The target is a bacterial transcriptional regulator of the MerR family, a group of DNA-binding proteins that control gene expression.

Target sequence: MAKGQSDRLFCQFPKRPDTTPLYTIGVVSRMLNIHPQTLRMYERLGLVKPARTEGNTRLYSEADVERIRRIQFLTKELGVNLAGVEVIFDLLEKIEQMQRQMREEMERRTKEMEEEIRRLRRLLGKVVRG

The site is a mostly helical surface, where leucines, isoleucines and other nonpolar residues lie beside several charged ones. The binder is a 65-residue miniprotein that meets it mainly with its first and third helices.

Starting binder sequence: SSEKAEKLLAFVIREIGDPETYPYAKKALDIYLRNNPSDGGDSDDTFLAAVILLIAILEALRRRQ

Predicted starting complex, target first:
């Protein structure tokens, strides 16, 4: 059952979760085996911000569900209180922002390198044929 | 080495998700274990280990810029 769990962590990194509002609080409560009161507390503390319908009903997205999974893991498995969860989330956000900036810079440099290589190949083709 | 330290490492690897960050996670865990030989079972030790680990990763990424 646990075979390849580390491979899954390394080889199948999660994509950016979808923010489309999909699930009512009752659905999320059943999906994650978490009491609705706890979900309301997370919102009250600013840890999760689900969308609202015109009737003021909470709708959670896949991104919201994943964030709740992280809160539950930190609190239940690691014993971190909710103030500590907020600090950890802030640090994770900073790391993600820095990783994104580095990826965007690498992409830009790669595209510039590819264009220069194409320019040089065209020049080299003219010299060899000419 | 405590079960919580292993769970913390697994959490960080999943959340950071980039193989180039794994040496930073390993290094931060080694620092935690060196500073908490009693397996980090005390109340807030796991939170402190997580913060130290994430700050070390953030600092390593900053230096790569």
């Amino acid at each position: 059952m646990a075979k390849g769990q580390s491979d899954r962590l390394f080889c199948q990194f999660p994509k950016r979760p979808d923010t489309t509002p999909l699930y009512t609080i009752g659905v999320v409560s059943r999906m994650l085996n978490i009491h609705p009161q706890t979900l309301r507390m997370y919102e009250r503390l600013g840890l999760v911000k689900p969308a609202r319908t015109e009737g003021n009903t909470r709708l959670y997205s896949e991104a919201d569900v994943e964030r709740i999974r992280r809160i539950q893991f930190l609190t239940k498995e690691l014993g971190v209180n909710l103030a500590g969860v907020e600090v950890i989330f802030d640090l994770l956000e900073k790391i993600e922002q820095m990783q994104r900036q580095m990826r965007e810079e690498m992409e830009r440099r790669t595209k510039e390198m590819e264009e220069e290589i194409r320019r040089l190949r065209r020049l080299l083709g003219k010299v060899v044929r000419g | 080495s405590s079960e919580k330290a292993e769970k913390l490492l697994a959490f960080v690897i999943r959340e950071i998700g980039d193989p180039e960050t794994y040496p930073y996670a390993k290094k931060a865990l080694d620092i935690y274990l060196r500073n908490n030989p009693s397996d980090g079972g005390d109340s807030d030790d796991t939170f402190l280990a997580a913060v130290i680990l994430l700050i070390a990763i953030l600092e390593a990424l900053r230096r790569r810029q």

All structures and effects on binding described here come from a structure prediction model, and none from a laboratory measurement. Each variant is made by editing the best design so far, initially the starting binder, and is compared with it.

What happens when the binder's leucine 58 is changed to alanine?

The variant ranks lower and is set aside. Leu58, in the third helix, lies against the target's Lys94, Ile95 and Met98. With alanine, the model cannot place the binder reliably. A lone methyl group is probably too short to cover the nonpolar surface that leucine reaches.

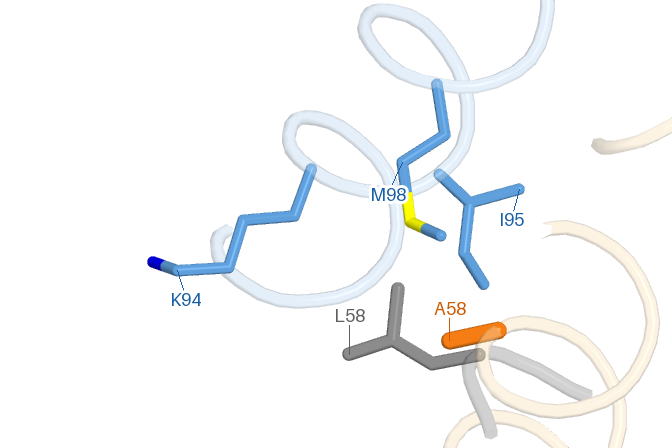
Leucine 58 to alanine, with the old side chain in gray, the new one in orange and the target's Lys94, Ile95 and Met98 in blue. The close-ups each come from a single predicted structure, whose polar contacts are dashed; the description keeps to bonds found in a majority of the models.

What about glutamate 15 to aspartate together with valine 51 to leucine?

Predicted affinity is much lower, and the pair is dropped. In the first helix, Glu15 forms a salt bridge with the target's Arg70 and touches its Leu92, though it also lies near the like-charged Glu66. In the third, Val51 rests on the target's Leu91. The variant has no dependable pose. A shorter acid or a bulkier nonpolar group could each upset the fit, and this variant cannot separate them.

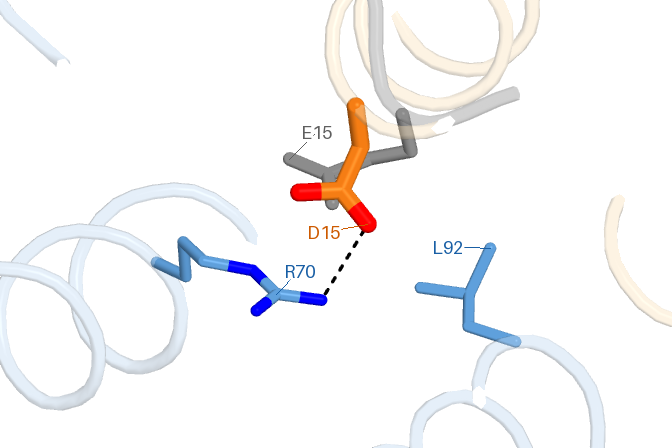
Glutamate 15 to aspartate, beside the target's Arg70 and Leu92.

How does arginine 14 to tyrosine fare?

It ranks about level and is not adopted. Arg14, in the first helix, makes a salt bridge with the target's Glu66, whereas tyrosine leans against the target's Cys11. Either the bridge contributes little or the new packing makes up for it.

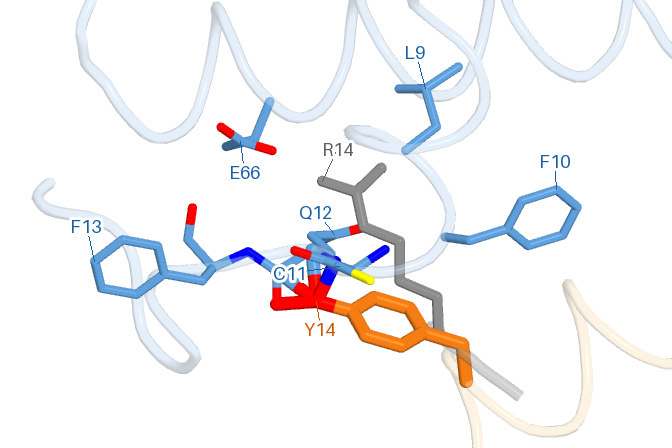
Arginine 14 to tyrosine, with target residues including Cys11 and Glu66.

And arginine 14 to glutamate, combined with leucine 54 to phenylalanine?

This variant comes out far behind in the prediction and is discarded. The first edit turns the binder's partner for the target's Glu66 into a like charge. The second enlarges a third-helix residue nestled among the target's Ile88, Leu91, Leu92 and Ile95. No reliable complex emerges, so repulsion and crowding both remain possible causes.

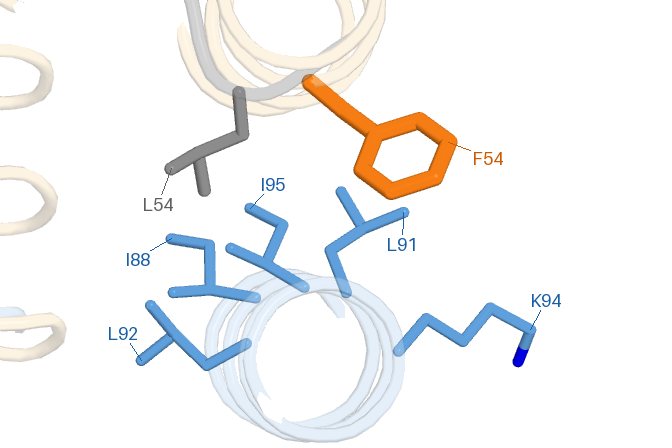
Leucine 54 to phenylalanine, among the target's Ile88, Leu91, Leu92 and Ile95.

What comes of tyrosine 22 to methionine with leucine 58 to phenylalanine?

The pair is inferior by the score and is not kept. Tyr22, in the second helix, has no lasting contact with the target, while Leu58 covers the target's Lys94, Ile95 and Met98. The new pose is uncertain. Since alanine also ranks lower at 58, leucine may be a good match in size, although the edit at 22 could be disturbing the binder's own fold.

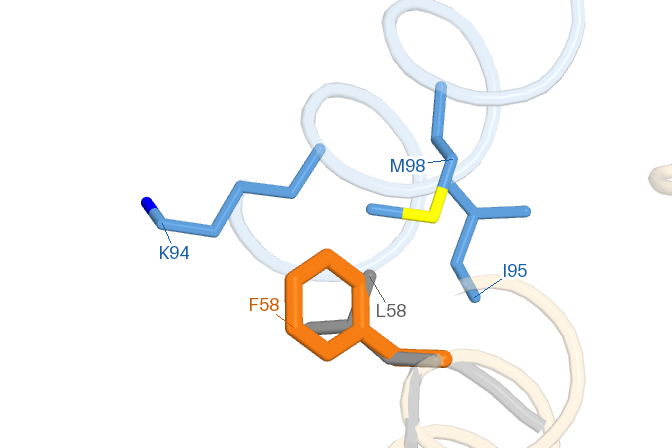
Leucine 58 to phenylalanine, next to the target's Lys94, Ile95 and Met98.

What is the effect of lysine 7 to glutamate plus isoleucine 57 to threonine?

Together they are expected to reduce affinity sharply, and neither is retained. Lys7, in the first helix, pairs with the target's Glu77, and Ile57, in the third, touches the target's Ile95. The model finds no convincing placement for the variant. One edit sets an acid opposite an acid and the other brings a hydroxyl to a nonpolar contact, so either could be costly.

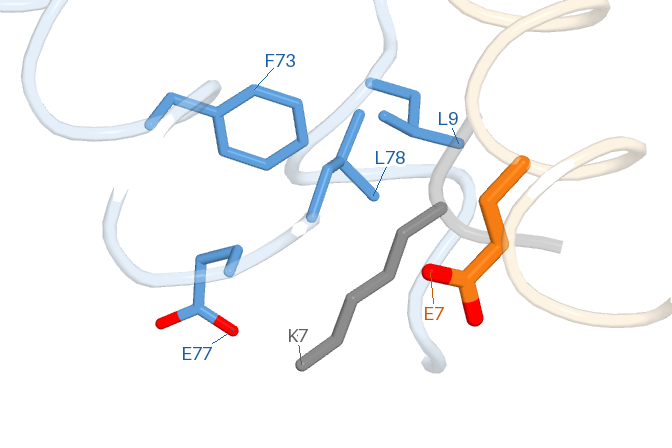
Lysine 7 to glutamate, near the target's Phe73, Glu77 and Leu78.

How do isoleucine 13 to threonine and isoleucine 16 to tyrosine compare?

The variant ranks far lower and is left behind. Both positions are in the first helix, where Ile13 only grazes the target's Leu9 and Ile16 sits against the target's Ile95. After the edits, the docking is unresolved. Tyrosine may be too large for its place, or threonine may weaken the binder's helix.

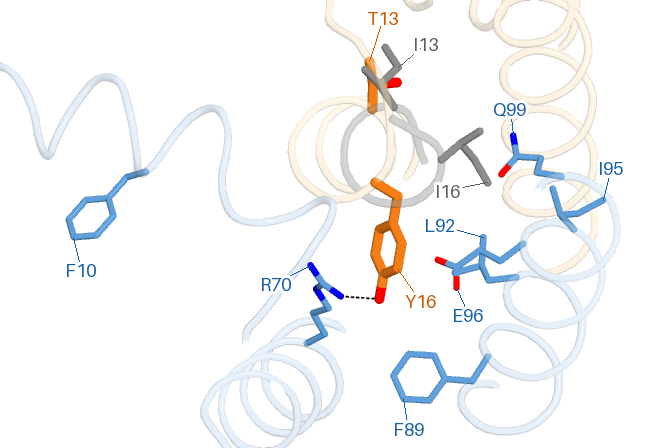
Isoleucine 16 to tyrosine and isoleucine 13 to threonine, with target residues including Leu92, Ile95 and Gln99.

What about isoleucine 16 to valine with glycine 41 to aspartate?

Predicted affinity is higher, and this becomes the best design so far. Val16 keeps the contact with the target's Ile95 and adds a backbone hydrogen bond with its Gln99, which the binder's Leu61 now touches too. Position 41, in a loop, makes no steady target contact before or after. A smaller side chain at 16 may let the backbone settle closer, consistent with the tyrosine result, but Asp41 could also help indirectly.

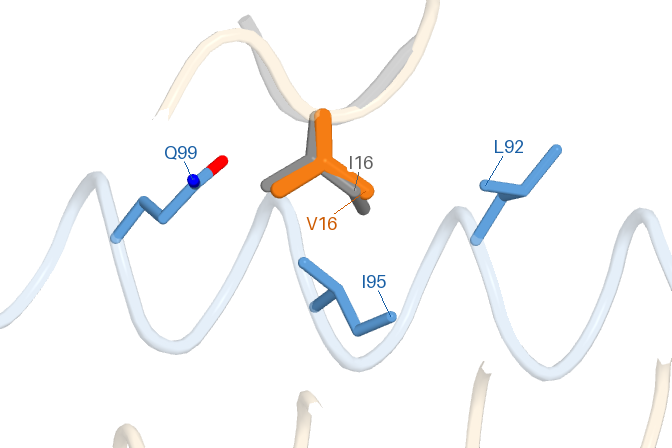
Isoleucine 16 to valine, beside the target's Leu92, Ile95 and Gln99.

What does lysine 26 to arginine do?

It comes out ahead in the prediction, and Arg26 joins Val16 and Asp41 in the best design so far. Neither lysine nor arginine at this second-helix position holds a contact with the target, and the binder's Leu61 loses its contact with the target's Gln99. The contacts do not explain the gain.

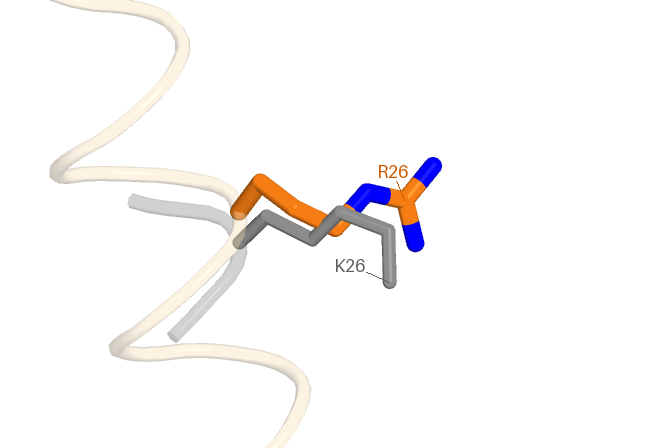
Lysine 26 to arginine, with no target residue close enough to be drawn.

And aspartate 18 to tyrosine?

The edit is far inferior by the score and is rejected. Both the old and the new residue at this loop position merely brush the target's Gln99, which leaves the drop unexplained. Aspartate often stabilizes turns and helix ends, so its role may lie within the binder.

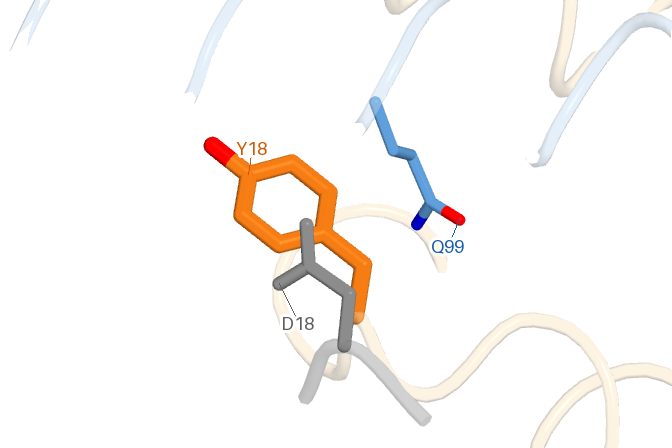
Aspartate 18 to tyrosine, near the target's Gln99.

What happens with arginine 62 to leucine and arginine 64 to phenylalanine?

Predicted affinity is essentially unchanged, so both arginines stay. At the end of the third helix, position 62 still touches the target's Met98 and position 64 its Met102. The binder's Leu61 regains the target's Gln99, while Phe47 loses the target's Ile88 and Leu58 loses its Lys94. The nonpolar stems of the arginines may already supply what these methionines need.

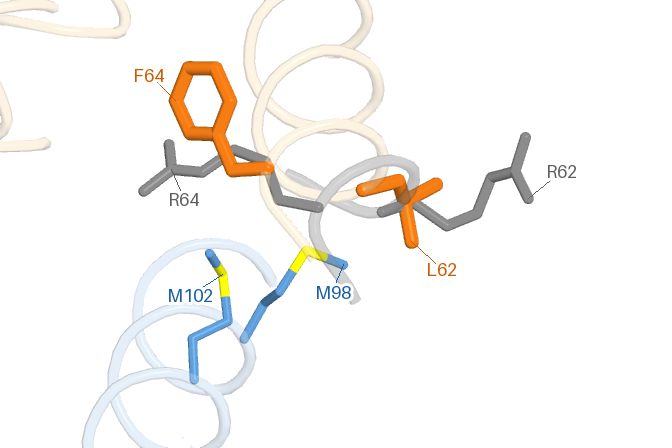
Arginine 62 to leucine and arginine 64 to phenylalanine, against the target's Met98 and Met102.

How does phenylalanine 47 to glutamine perform alongside valine 51 to isoleucine?

The variant ranks lower and is not carried forward. Phe47, in the third helix, covers the target's Gly84, Val87 and Ile88. Glutamine instead meets the target's Val80 and Gly84 and forms a hydrogen bond to the backbone of its Asn81. Position 51 shifts from the target's Leu91 to Val87, the binder's Ile55 picks up Leu91, and Phe11 loses the target's Arg70. The new hydrogen bond apparently does not pay for the rearranged packing, though neither edit can be singled out.

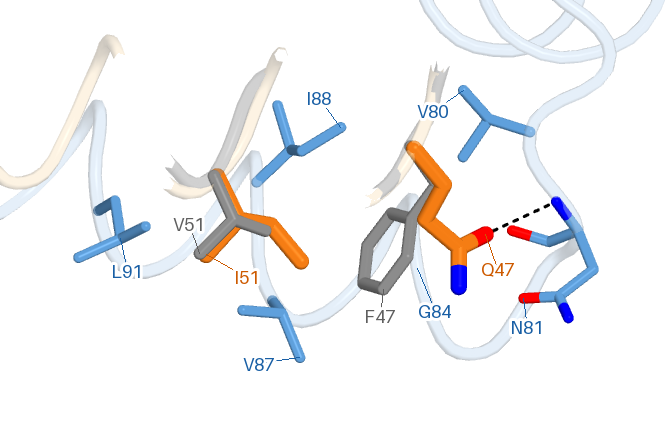
Phenylalanine 47 to glutamine and valine 51 to isoleucine, with the old binder laid onto the new pose near the target's Val80, Asn81, Gly84, Val87, Ile88 and Leu91.

What follows from phenylalanine 11 to leucine with glutamate 15 to lysine?

A large fall in affinity is predicted, and both edits are dropped. Phe11, in the first helix, spreads over the target's Arg70, Phe73, Leu74 and Leu92, and Glu15 pairs with that same arginine. The variant lacks a trustworthy pose. Leucine offers less surface than the ring, and lysine brings a positive charge toward Arg70, so both may weaken this patch.

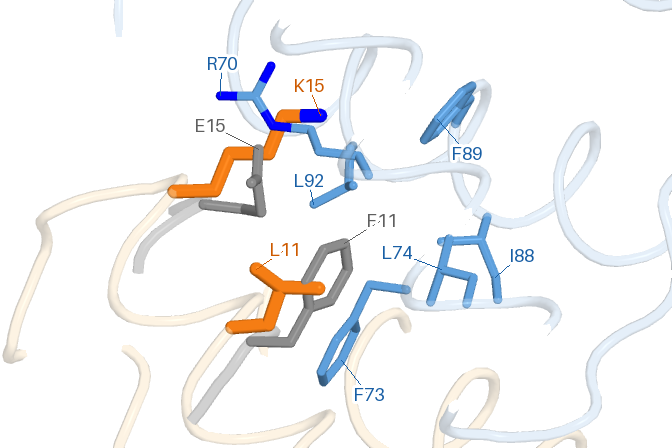
Phenylalanine 11 to leucine and glutamate 15 to lysine, with the variant laid onto the earlier design's pose near the target's Arg70, Phe73, Leu74 and Leu92.

What about leucine 54 to phenylalanine with arginine 62 to leucine?

This pair ranks much lower and is set aside. Phe54 touches the same target residues as leucine, namely Ile88, Leu91, Leu92 and Ile95, and Leu62 stays on the target's Met98. However, the binder's Ser43, Val51 and Ile57 lose the target's Gly79, Leu91 and Ile95, respectively. The ring may prop the helix away from the surface. It is the likelier cause, since both variants containing it fall far behind, while Leu62 also appears in one that ranks level.

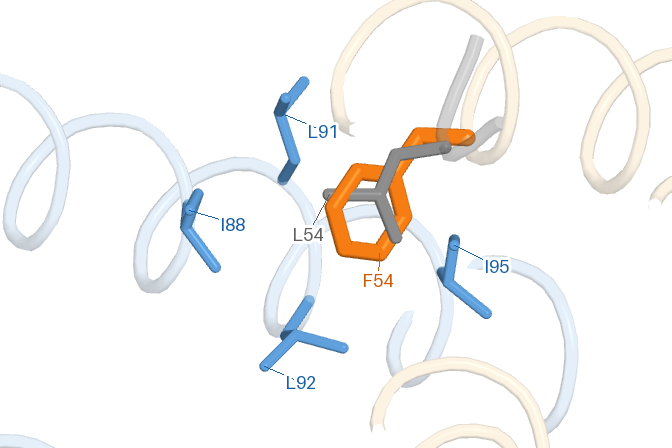
Leucine 54 to phenylalanine, with the target's Ile88, Leu91, Leu92 and Ile95.

How do leucine 61 to phenylalanine and arginine 64 to phenylalanine fare?

They come out far behind in the prediction and are not kept. Late in the third helix, Leu61 lies on the target's Met98 and Met102, and Arg64 also reaches Met102. With both rings present, no pose is secure. Phe64 is tolerated alongside Leu62, which suggests crowding from Phe61 or from the two rings together.

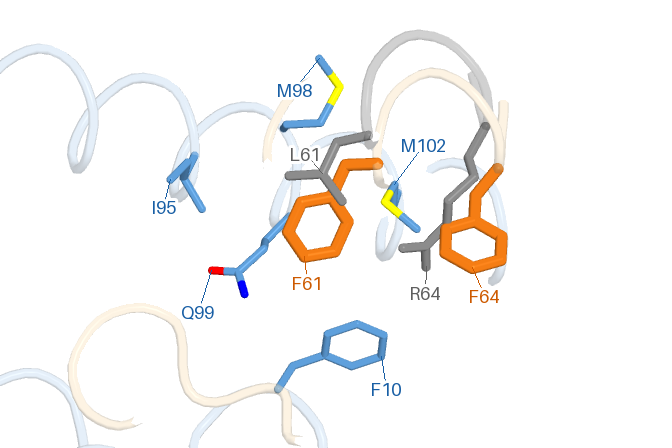
Leucine 61 to phenylalanine and arginine 64 to phenylalanine, near the target's Met98, Gln99 and Met102.

What does phenylalanine 11 to tryptophan do?

The score hardly moves, and phenylalanine stays. Tryptophan retains the target's Arg70, Phe73, Leu74 and Leu92 and extends to its Ile88, while the binder's Glu15 loses touch with Leu92. The patch seems to have room for a larger aromatic group without rewarding it.

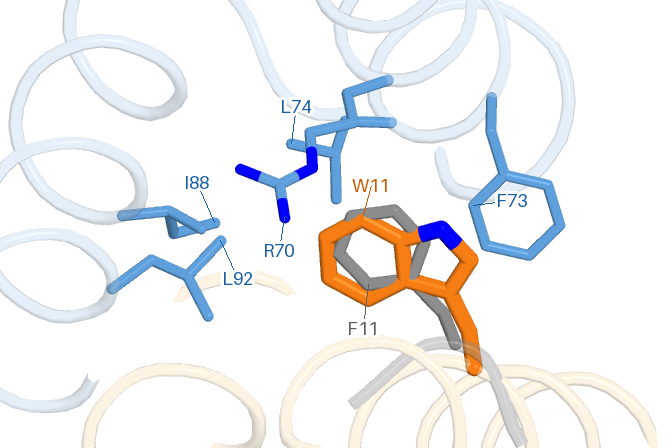
Phenylalanine 11 to tryptophan, against the target's Arg70, Phe73, Leu74, Ile88 and Leu92.

And phenylalanine 47 to tyrosine with arginine 64 to alanine?

Predicted affinity is far lower, so the variant is discarded. Tyr47 keeps the target's Gly84 and Val87 but not its Ile88, and Ala64 scarcely reaches the target's Met102. The Ile88 contact also disappears in an earlier variant that ranks level, so its loss alone is an unlikely explanation. A hydroxyl on a nonpolar patch, the missing cover over Met102, or both may be responsible.

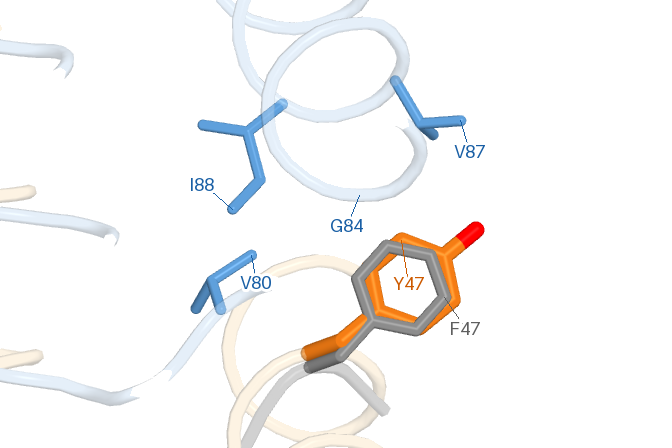
Phenylalanine 47 to tyrosine, near the target's Val80, Gly84, Val87 and Ile88.

What happens with glutamate 15 to aspartate on its own?

The edit is expected to reduce affinity greatly and is not adopted. Glu15 bridges to the target's Arg70 and rests on its Leu92, whereas the aspartate variant cannot be docked with confidence. The charge is the same and the side chain is one methylene shorter, so reach probably matters. This edit could also account for the earlier drop with Leu51, leaving the effect of that leucine unknown.

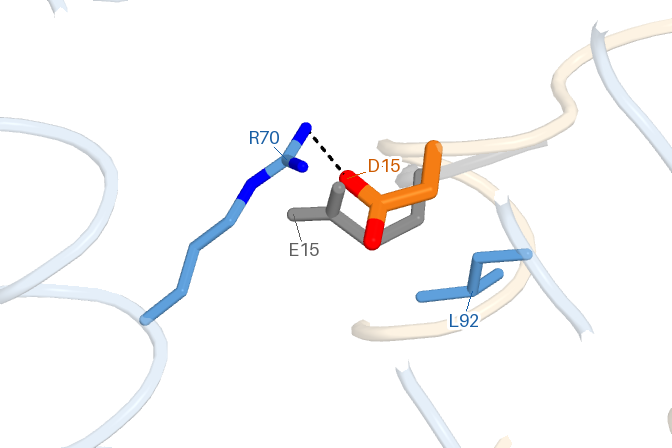
Glutamate 15 to aspartate, with the target's Arg70 and Leu92.

What comes of lysine 7 to arginine together with threonine 46 to isoleucine?

The pair is superior by the score, and both edits are kept. Arg7 preserves the salt bridge with the target's Glu77 and now also packs against that residue and the target's Phe73. In the third helix, Ile46 meets the target's Leu78 as threonine does, but with a wholly nonpolar side chain. Arginine's broad, flat tip and isoleucine's better match to leucine may both help, and their shares are unknown.

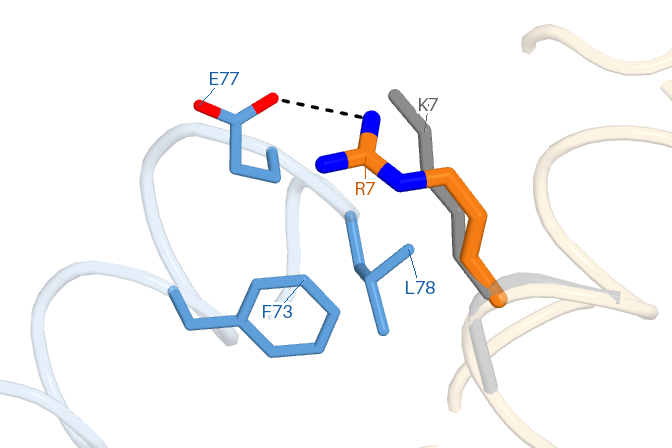
Lysine 7 to arginine, beside the target's Phe73, Glu77 and Leu78.

Which design is best overall?

It is the variant just described, which ranks far above the start and has a confidently predicted interface. It carries lysine 7 to arginine, isoleucine 16 to valine, lysine 26 to arginine, glycine 41 to aspartate and threonine 46 to isoleucine.

Final binder sequence: SSEKAERLLAFVIREVGDPETYPYARKALDIYLRNNPSDGDDSDDIFLAAVILLIAILEALRRRQ

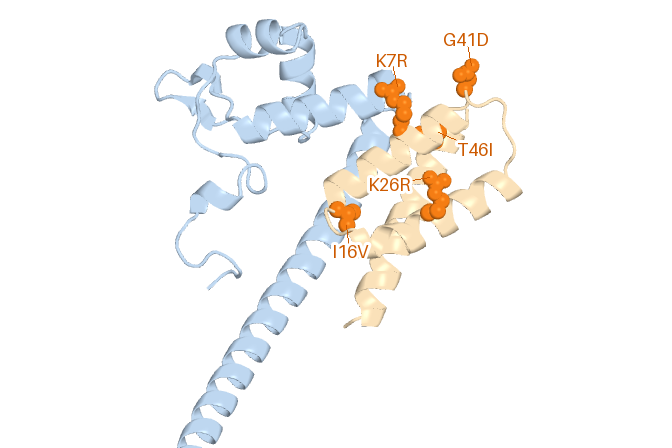
The whole final complex, with the target in pale blue, the binder in pale orange and the side chains that differ from the start as orange spheres.

What does this target want from a binder?

The predictions favor closely fitted aliphatic side chains along the target's nonpolar stretch from Ile88 to Met102, supplied by the binder's Val51, Leu54, Ile57, Leu58 and Leu61. They also favor phenylalanine at 47, over the target's Gly84, Val87 and Ile88, and an aromatic ring at 11, against its Phe73 and Leu74. Around that core, the preferred design has a full-length glutamate at 15 for the target's Arg70 and a positive residue at 7 for its Glu77. It also has a compact valine at 16 by the target's Ile95 and an isoleucine at 46 on its Leu78.

The clearest edits to avoid, each computed alone, are aspartate at 15, tyrosine at 18 and alanine at 58. Evidence from paired edits also argues against rings at 16, 54, 58 and 61, polar groups at 47 and 57, alanine at 64, and reversed charges at 7, 14 and 15. Arginine at 26 is favored for reasons the contacts do not reveal. Across the interface, the predictions reward matching length, shape and charge more than added bulk.